# Side-chain swaps in a nanobody designed against RsfS

The starting design is a nanobody (VHH) modelled with all three CDR loops against the bacterial ribosomal silencing factor RsfS. All structures and binding outcomes described here are computed, and none has been measured.

Target sequence: MRPKNLSKHIIKILSEKKAEDILLIDVRRVLSPYISYFVIATATSETHSRALIDEIKQKLKKKGIKTSHIEGYLYGHWILMDYIDVVVHIFLPEERKYYGLEDLWGDMPTYRFS

Starting nanobody: DVQLVESGGGLVQPGGSLRLSCAASGFTFSNYVMGWFRQAPGKEREFIGAISSNGGSTYYAVSEKGRFTISRDNSKNTLYLQMNSLRPEDTAVYYCAALLVPYKPFNPNSYGYWGQGTLVTVSS

The predicted pose of the binder on its target:
């Protein structure tokens, strides 16, 4: 599956499961061939962040797409989900503001979804 | 041949200031998020902060807010670290690095190009 289409599927799942402030960042100009896109979203609680990750993993597995790596799942404040060409970051609100990860990539093409 | 070369380290008294430089060559410096790390004797490598490719945004470790400033000059392929109000606890080897894998920017494993380091000693 092409990386942009994979990102769109992930964004749809996040939106349906009520993730907030969903952001797509096109990082291909700097990080190709390593990574094409970041998907960043906010969860309201640790339980919600883990539920978002579980739903993405389950639905993509049904499409034959395996998760390469998950980091931070148990703590649930900043979960990273690696699909090789697409990296998903799920933050709680305070951690998203504090770490400011999306600001580091502020000069890349960015698209917001609600 | 990618090279990152730190300079500007040395002996400084507590309360003093130092400006470290990192000269980059062998890659398109202006395309990369850059970071500063340090390693004190017997300790794990510690993240100091990172700066966006165009220099417009910076991110600092919580512990370093307010004393250290990261900047870059893309026309000179150079990264800088301004350190103020230095303390003996700041004694370490300081490294610059280029972010290749955009996982967590505080994680050294996200960085693929590293300098050899410059020693900063803060002592009376």
């Amino acid at each position: 599956m092409r990386p942009k289409n994979l990102s769109k599927h992930i964004i749809k799942i996040l939106s349906e499961k009520k993730a907030e402030d969903i952001l797509l960042i096109d990082v291909r100009r700097v990080l190709s061939p390593y990574i094409s896109y970041f998907v960043i979203a906010t969860a309201t609680s640790e339980t919600h962040s883990r539920a978002l990750i579980d739903e993405i993993k389950q639905k993509l597995k049904k499409k034959g797409i395996k998760t390469s790596h998950i980091e931070g799942y148990l703590y649930g404040h900043w979960i990273l989900m690696d699909y090789i060409d697409v990296v998903v970051h799920i933050f709680l609100p305070e951690e998203r503001k504090y770490y400011g990860l999306e600001d580091l990539w502020g000069d890349m093409p960015t698209y917001r979804f609600s | 041949d990618v090279q990152l070369v730190e300079s500007g380290g040395g002996l400084v008294q507590p309360g003093g200031s130092l400006r470290l430089s990192c000269a980059a060559s062998g890659f398109t410096f202006s395309n990369y998020v850059m970071g500063w790390f340090r390693q004190a004797p017997g300790k794990e490598r510690e993240f100091i902060g990172a700066i966006s490719s165009n220099g417009g945004s910076t991110y600092y470790a919580v512990s370093e807010k307010g004393r250290f400033t990261i900047s870059r000059d893309n026309s000179k392929n150079t990264l800088y670290l301004q350190m103020n109000s230095l303390r003996p606890e700041d004694t370490a080897v300081y490294y610059c690095a280029a972010l290749l894998v955009p996982y967590k920017p505080f994680n050294p494993n996200s960085y693929g190009y590293w300098g050899q380091g410059t020693l900063v000693t803060v002592s009376s």

Numbering runs sequentially along each chain and follows no antibody scheme. In the binder's CDR3, P102 lies among target L31, I35, F38 and W105, Y103 hydrogen-bonds to target D82, and K104 forms a salt bridge with target E71. Binder V33, in CDR1, rests on target L104 and W105, while CDR2 faces target D103 and D107.

Every swap is in the binder. Each design is built on and compared with the parent, the best design up to that point.

## L100F and F106I

Together, the CDR3 swaps L100F and F106I are computed to be unfavorable. In the parent, L100 only grazes target L31 and Y34, while F106 lies against target W78 and Y99. The new design cannot be placed reliably, and either added bulk or the lost aromatic ring could be responsible.

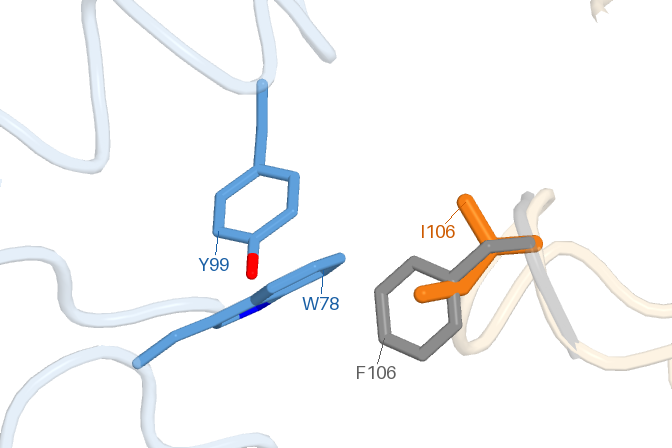
F106I beside target W78 and Y99, with the old side chain in gray, the new one in orange and target residues in blue. Throughout, dashed lines are the polar contacts of just the one model drawn; the text follows the consensus of the predictions, so the two can differ.

## S52I

For S52I in CDR2, the predicted effect is negative. The serine sits against target L104, and with isoleucine no dependable binding arrangement emerges. A larger, branched side chain may lack room here.

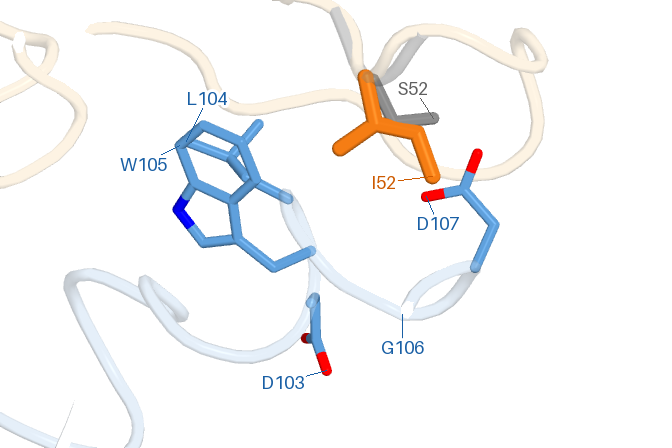
S52I laid onto the parent's pose, with target D103, L104, W105, G106 and D107.

## Y59L and N107R

With Y59L in CDR2 and N107R in CDR3, the modelled interface improves. L59 keeps the tyrosine's contact with target Y99 and adds target L104. N107 has no steady partner, whereas R107 forms a salt bridge with target E71, although binder K104 loses its packing there. Hydrophobic contact and charge pairing may both contribute. This design becomes the parent.

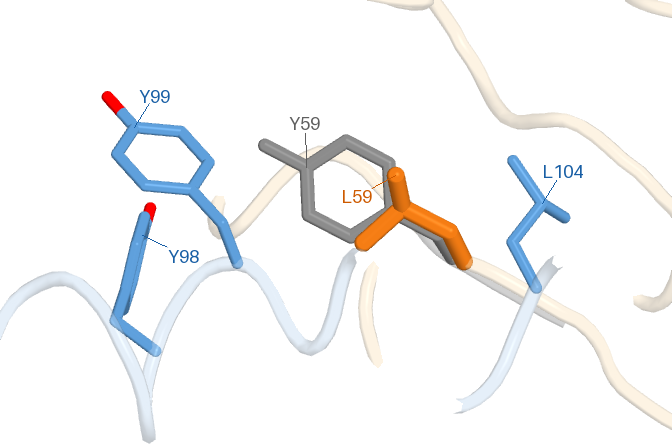
Y59L with target Y98, Y99 and L104.

## Y32A and K104S

Combining Y32A in CDR1 with K104S in CDR3 is disfavored by the calculation. Position 32 has no persistent contact in either form. S104 still touches target W78 but gives up the lysine's salt bridge to target E71, a plausible source of the loss. New contacts from binder N31 to target R29 and binder L100 to target Y34 do not compensate.

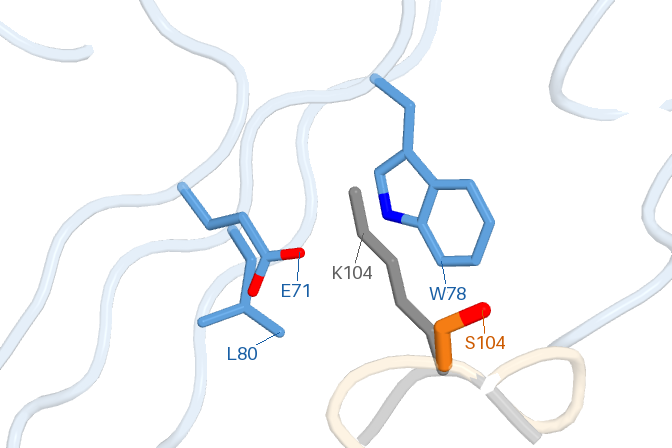
K104S with target E71, W78 and L80.

## V101P and P102Y

The modelled interface deteriorates sharply with V101P and P102Y in CDR3. In the parent, V101 has no steady contact, while P102 nestles against target I35, F38 and W105. The new design has no reliable pose. Moving the proline may reshape the loop, or tyrosine may be too large for this hydrophobic patch.

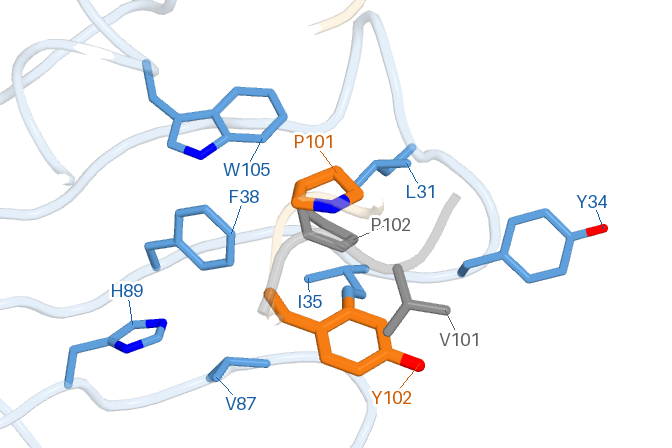
V101P and P102Y with target residues including I35, F38 and W105.

## P102I and K104I

The pair P102I and K104I has a strongly negative predicted effect. It removes both the proline resting on target I35, F38 and W105 and the lysine that meets target E71 and W78. The placement becomes uncertain, perhaps because isoleucine supplies neither proline's backbone constraint nor lysine's charge.

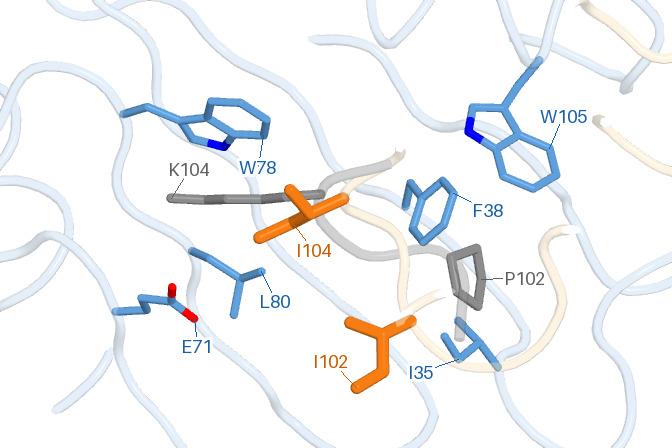
P102I and K104I with target I35, F38, E71, W78, L80 and W105.

## L100I and R107N

L100I with the reversion R107N is computed to be unfavorable. Neither residue at position 100 contacts the target steadily, and restoring asparagine removes the arginine's salt bridge to target E71. This supports a role for binder R107, although the accompanying swap prevents a clean attribution.

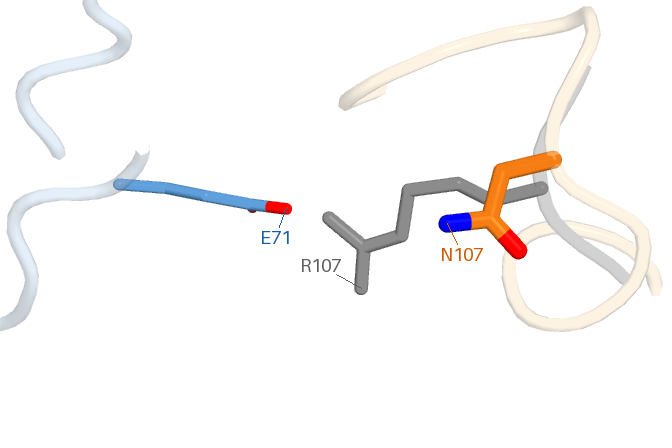
R107N with target E71.

## V33L

V33L in CDR1 is essentially neutral in the calculation, and the parent is retained. Leucine touches target L104 and W105 just as valine does. Binder P105 picks up a contact with target W78, with no evident net benefit.

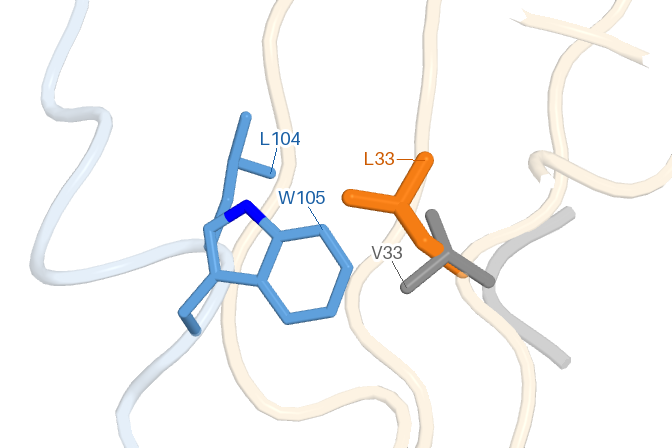
V33L with target L104 and W105.

## N31H and N54S

The design carrying N31H in CDR1 and N54S in CDR2 is strongly favored by the calculation. H31 lies against target R29, where asparagine has no steady contact. S54 replaces simple packing on target D107 with hydrogen bonds from both backbone and side chain. Elsewhere, binder S53 gains a backbone hydrogen bond to target D107, binder P102 gains one to target H89, and binder V101 reaches target I35.

The smaller serine may let CDR2 close around the carboxylate, but its share cannot be separated from the histidine's. Both swaps are carried forward.

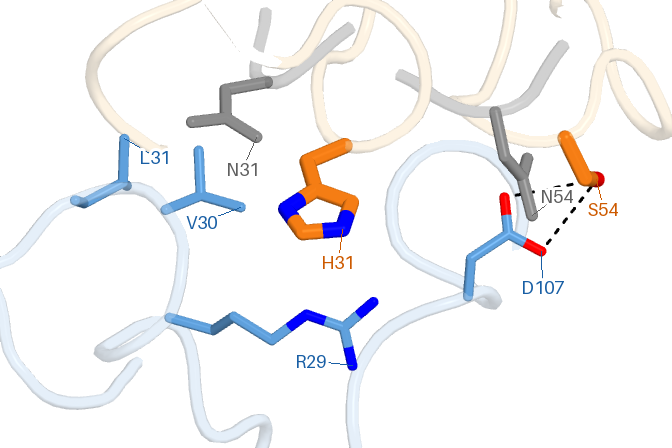
N31H and N54S with target R29, V30, L31 and D107.

## S53R

S53R in CDR2 is computed to be highly unfavorable. Arginine forms a salt bridge with target D107 and touches target V30, but the serine's backbone and side-chain hydrogen bonds to that aspartate disappear. Binder V33 also loses target L104, and binder V101 loses target I35, although framework V62 gains a backbone hydrogen bond to target Y98. Close fit appears to matter more here than complementary charge.

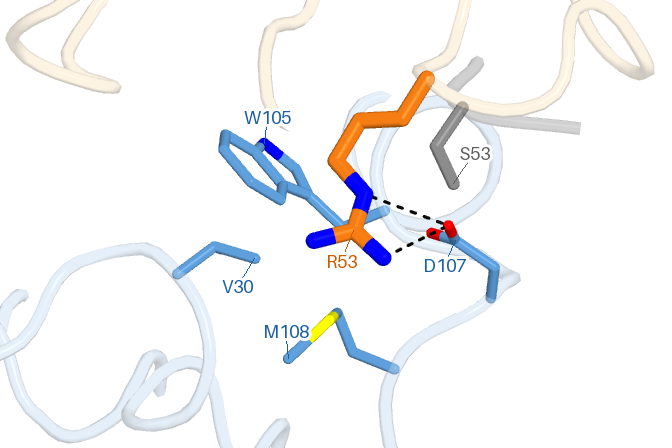
S53R with target V30, W105, D107 and M108.

## S57G and L99F

With S57G in CDR2 and L99F in CDR3, the modelled interface deteriorates markedly. Glycine only brushes target D103, against which serine rests. F99 keeps the leucine's contact with target W105, but binder P102 loses both that tryptophan and its hydrogen bond to target H89. The ring may crowd CDR3, or glycine may loosen CDR2.

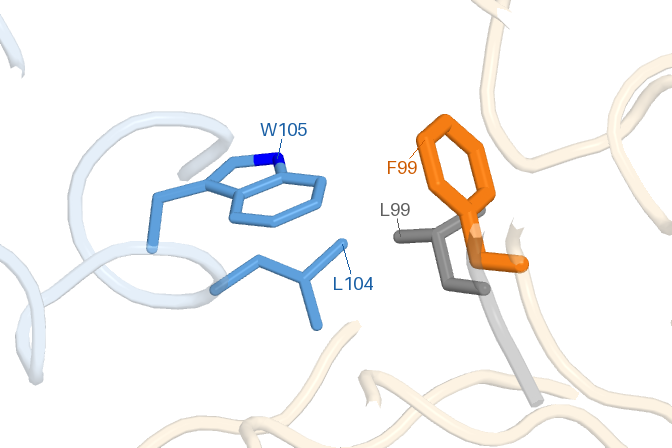
L99F with target L104 and W105.

## V33I

The predicted effect of V33I is positive, and this design becomes the parent. Its partners remain target L104 and W105, so the contacts alone do not explain the gain. Since leucine is neutral in an earlier parent, the benefit may come from adding a carbon while keeping valine's β-branched shape.

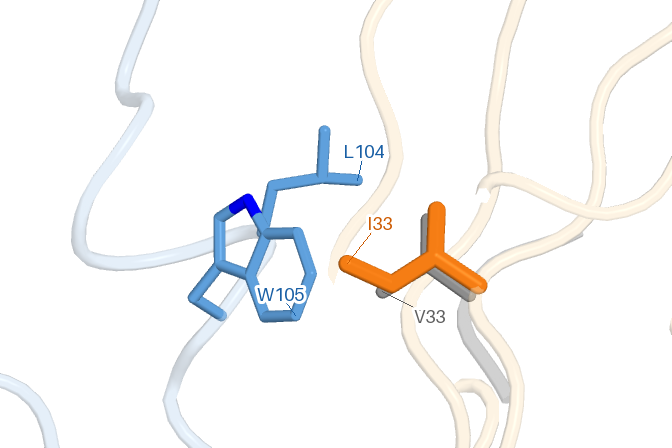
V33I with target L104 and W105.

## Y32R and I33L

The CDR1 swaps Y32R and I33L are strongly disfavored by the calculation. In this parent Y32 rests on target V30, which arginine only skims. L33 retains target L104 and W105, while binder P102 loses target V87. Giving up isoleucine probably costs something, and losing the aromatic contact may add to it.

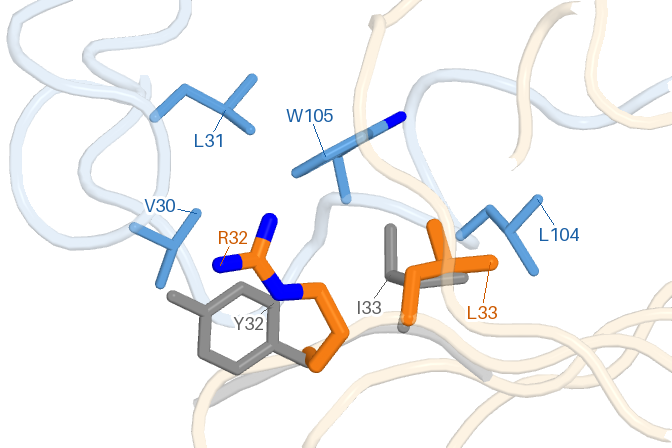
Y32R and I33L with target V30, L31, L104 and W105.

## I33F

I33F has a large negative predicted effect. Phenylalanine keeps target L104 and W105 and reaches target V30, but the pose shifts. CDR2 makes some new contacts, yet binder S52 leaves target L104, binder S53 loses its backbone bond to target D107, and binder Y32 leaves target V30. The ring seems too large for the original seating.

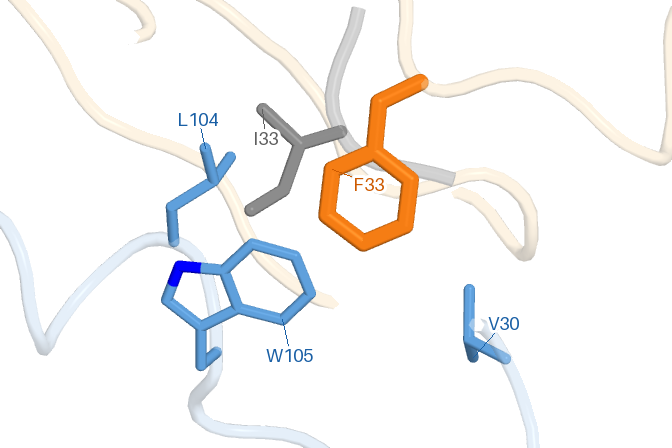
I33F with target V30, L104 and W105.

## P102S

P102S alone is computed to be very unfavorable. Proline contacts target L31, I35, F38, V87 and W105, and its backbone hydrogen-bonds to target H89. Serine keeps only glancing contact with target L31 and W105. Binder Y103 gives up target D82 for target I35, F38 and H89, apparently a poor replacement for the proline's packing.

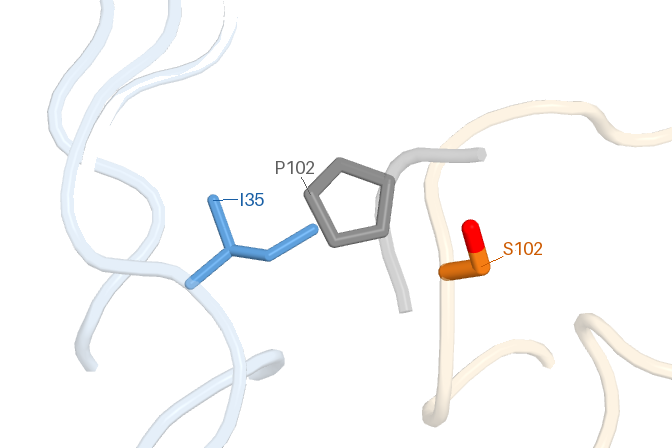
P102S with target I35, the parent laid onto the new pose.

## P105T

The modelled interface deteriorates substantially with P105T in CDR3. Proline touches target W78, L101 and L104, and threonine keeps only the last. Binder V101, P102 and Y103 also lose contacts, suggesting that this proline helps hold the loop in shape.

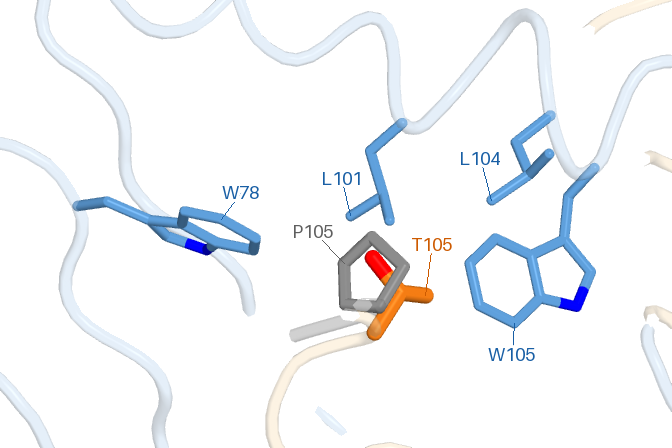
P105T with target W78, L101, L104 and W105.

## S57Y

S57Y leaves the predicted outcome about unchanged and is not carried forward. Both residues touch target D103, but tyrosine trades the serine's hydrogen bond to that residue's backbone for packing on target G100 and L104. The gain and loss may roughly cancel.

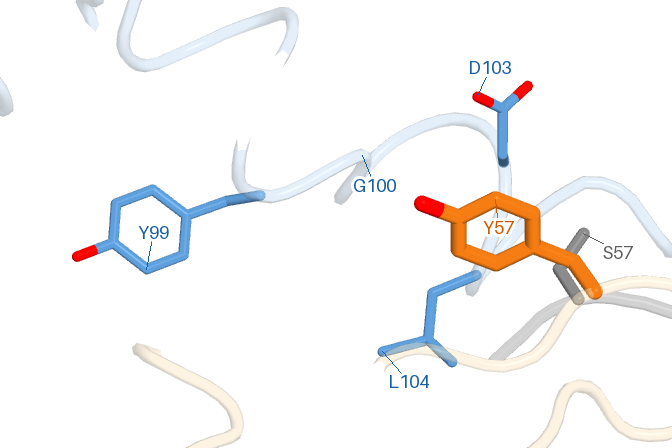
S57Y with target Y99, G100, D103 and L104.

## Y103D and K104N

The CDR3 pair Y103D and K104N is heavily disfavored by the calculation. Binder D103 keeps target L80 and gains a backbone hydrogen bond to target H89, but loses the tyrosine's contacts with target D82 and V87. Binder N104 retains only packing on target W78, with no salt bridge to target E71. Adding an acid and removing a base probably suits these acidic neighbors poorly, though neither swap is tested alone.

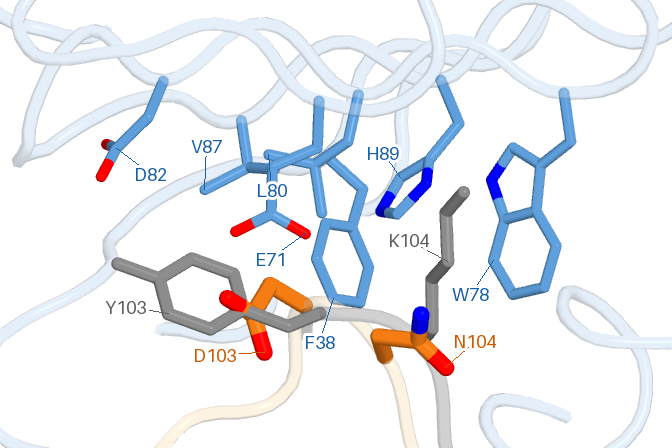
Y103D and K104N with target residues including E71, W78, L80, D82 and H89.

## The final design

The best design carries N31H, V33I, N54S, Y59L and N107R. The calculation favors it strongly over the start, and its interface is predicted with confidence.

Final nanobody: DVQLVESGGGLVQPGGSLRLSCAASGFTFSHYIMGWFRQAPGKEREFIGAISSSGGSTLYAVSEKGRFTISRDNSKNTLYLQMNSLRPEDTAVYYCAALLVPYKPFRPNSYGYWGQGTLVTVSS

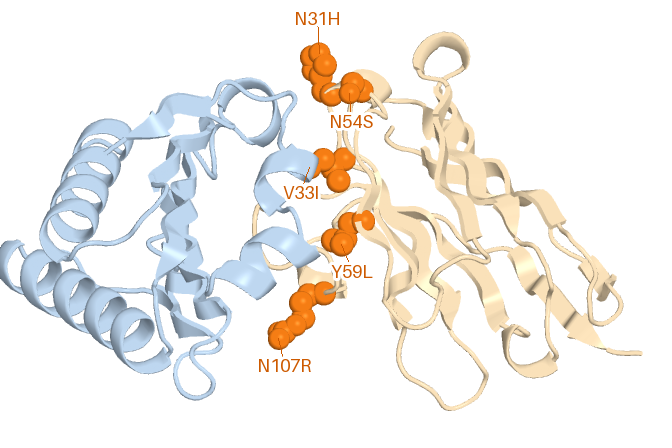
The final complex, with the target in pale blue, the binder in pale orange and side chains that differ from the start as orange spheres.

## What RsfS wants from a binder

The predictions favor a CDR3 that combines compact packing with well-placed polar groups. Binder P102 and P105 cover hydrophobic patches around target F38 and L101, binder Y103 hydrogen-bonds to target D82, and binder F106 meets target W78 and Y99. Designs that keep both positive side chains, binder K104 and R107, facing target E71 fare better, although these positions are only changed alongside others.

Outside CDR3, the calculation prefers a medium-sized, β-branched side chain, isoleucine, at binder position 33 against target L104 and W105. It also favors small hydrogen-bonding residues, binder S53 and S54, at target D107. S54 arrives with H31, and L59 with R107, so their individual contributions remain uncertain. Binder position 57 accepts serine or tyrosine.

The predictions argue against replacing either CDR3 proline, removing positive charge near target E71, and adding bulk such as phenylalanine at binder position 33, isoleucine at 52 or arginine at 53. An extra contact, even a salt bridge, can be disfavored when it disturbs the fit of its neighbors.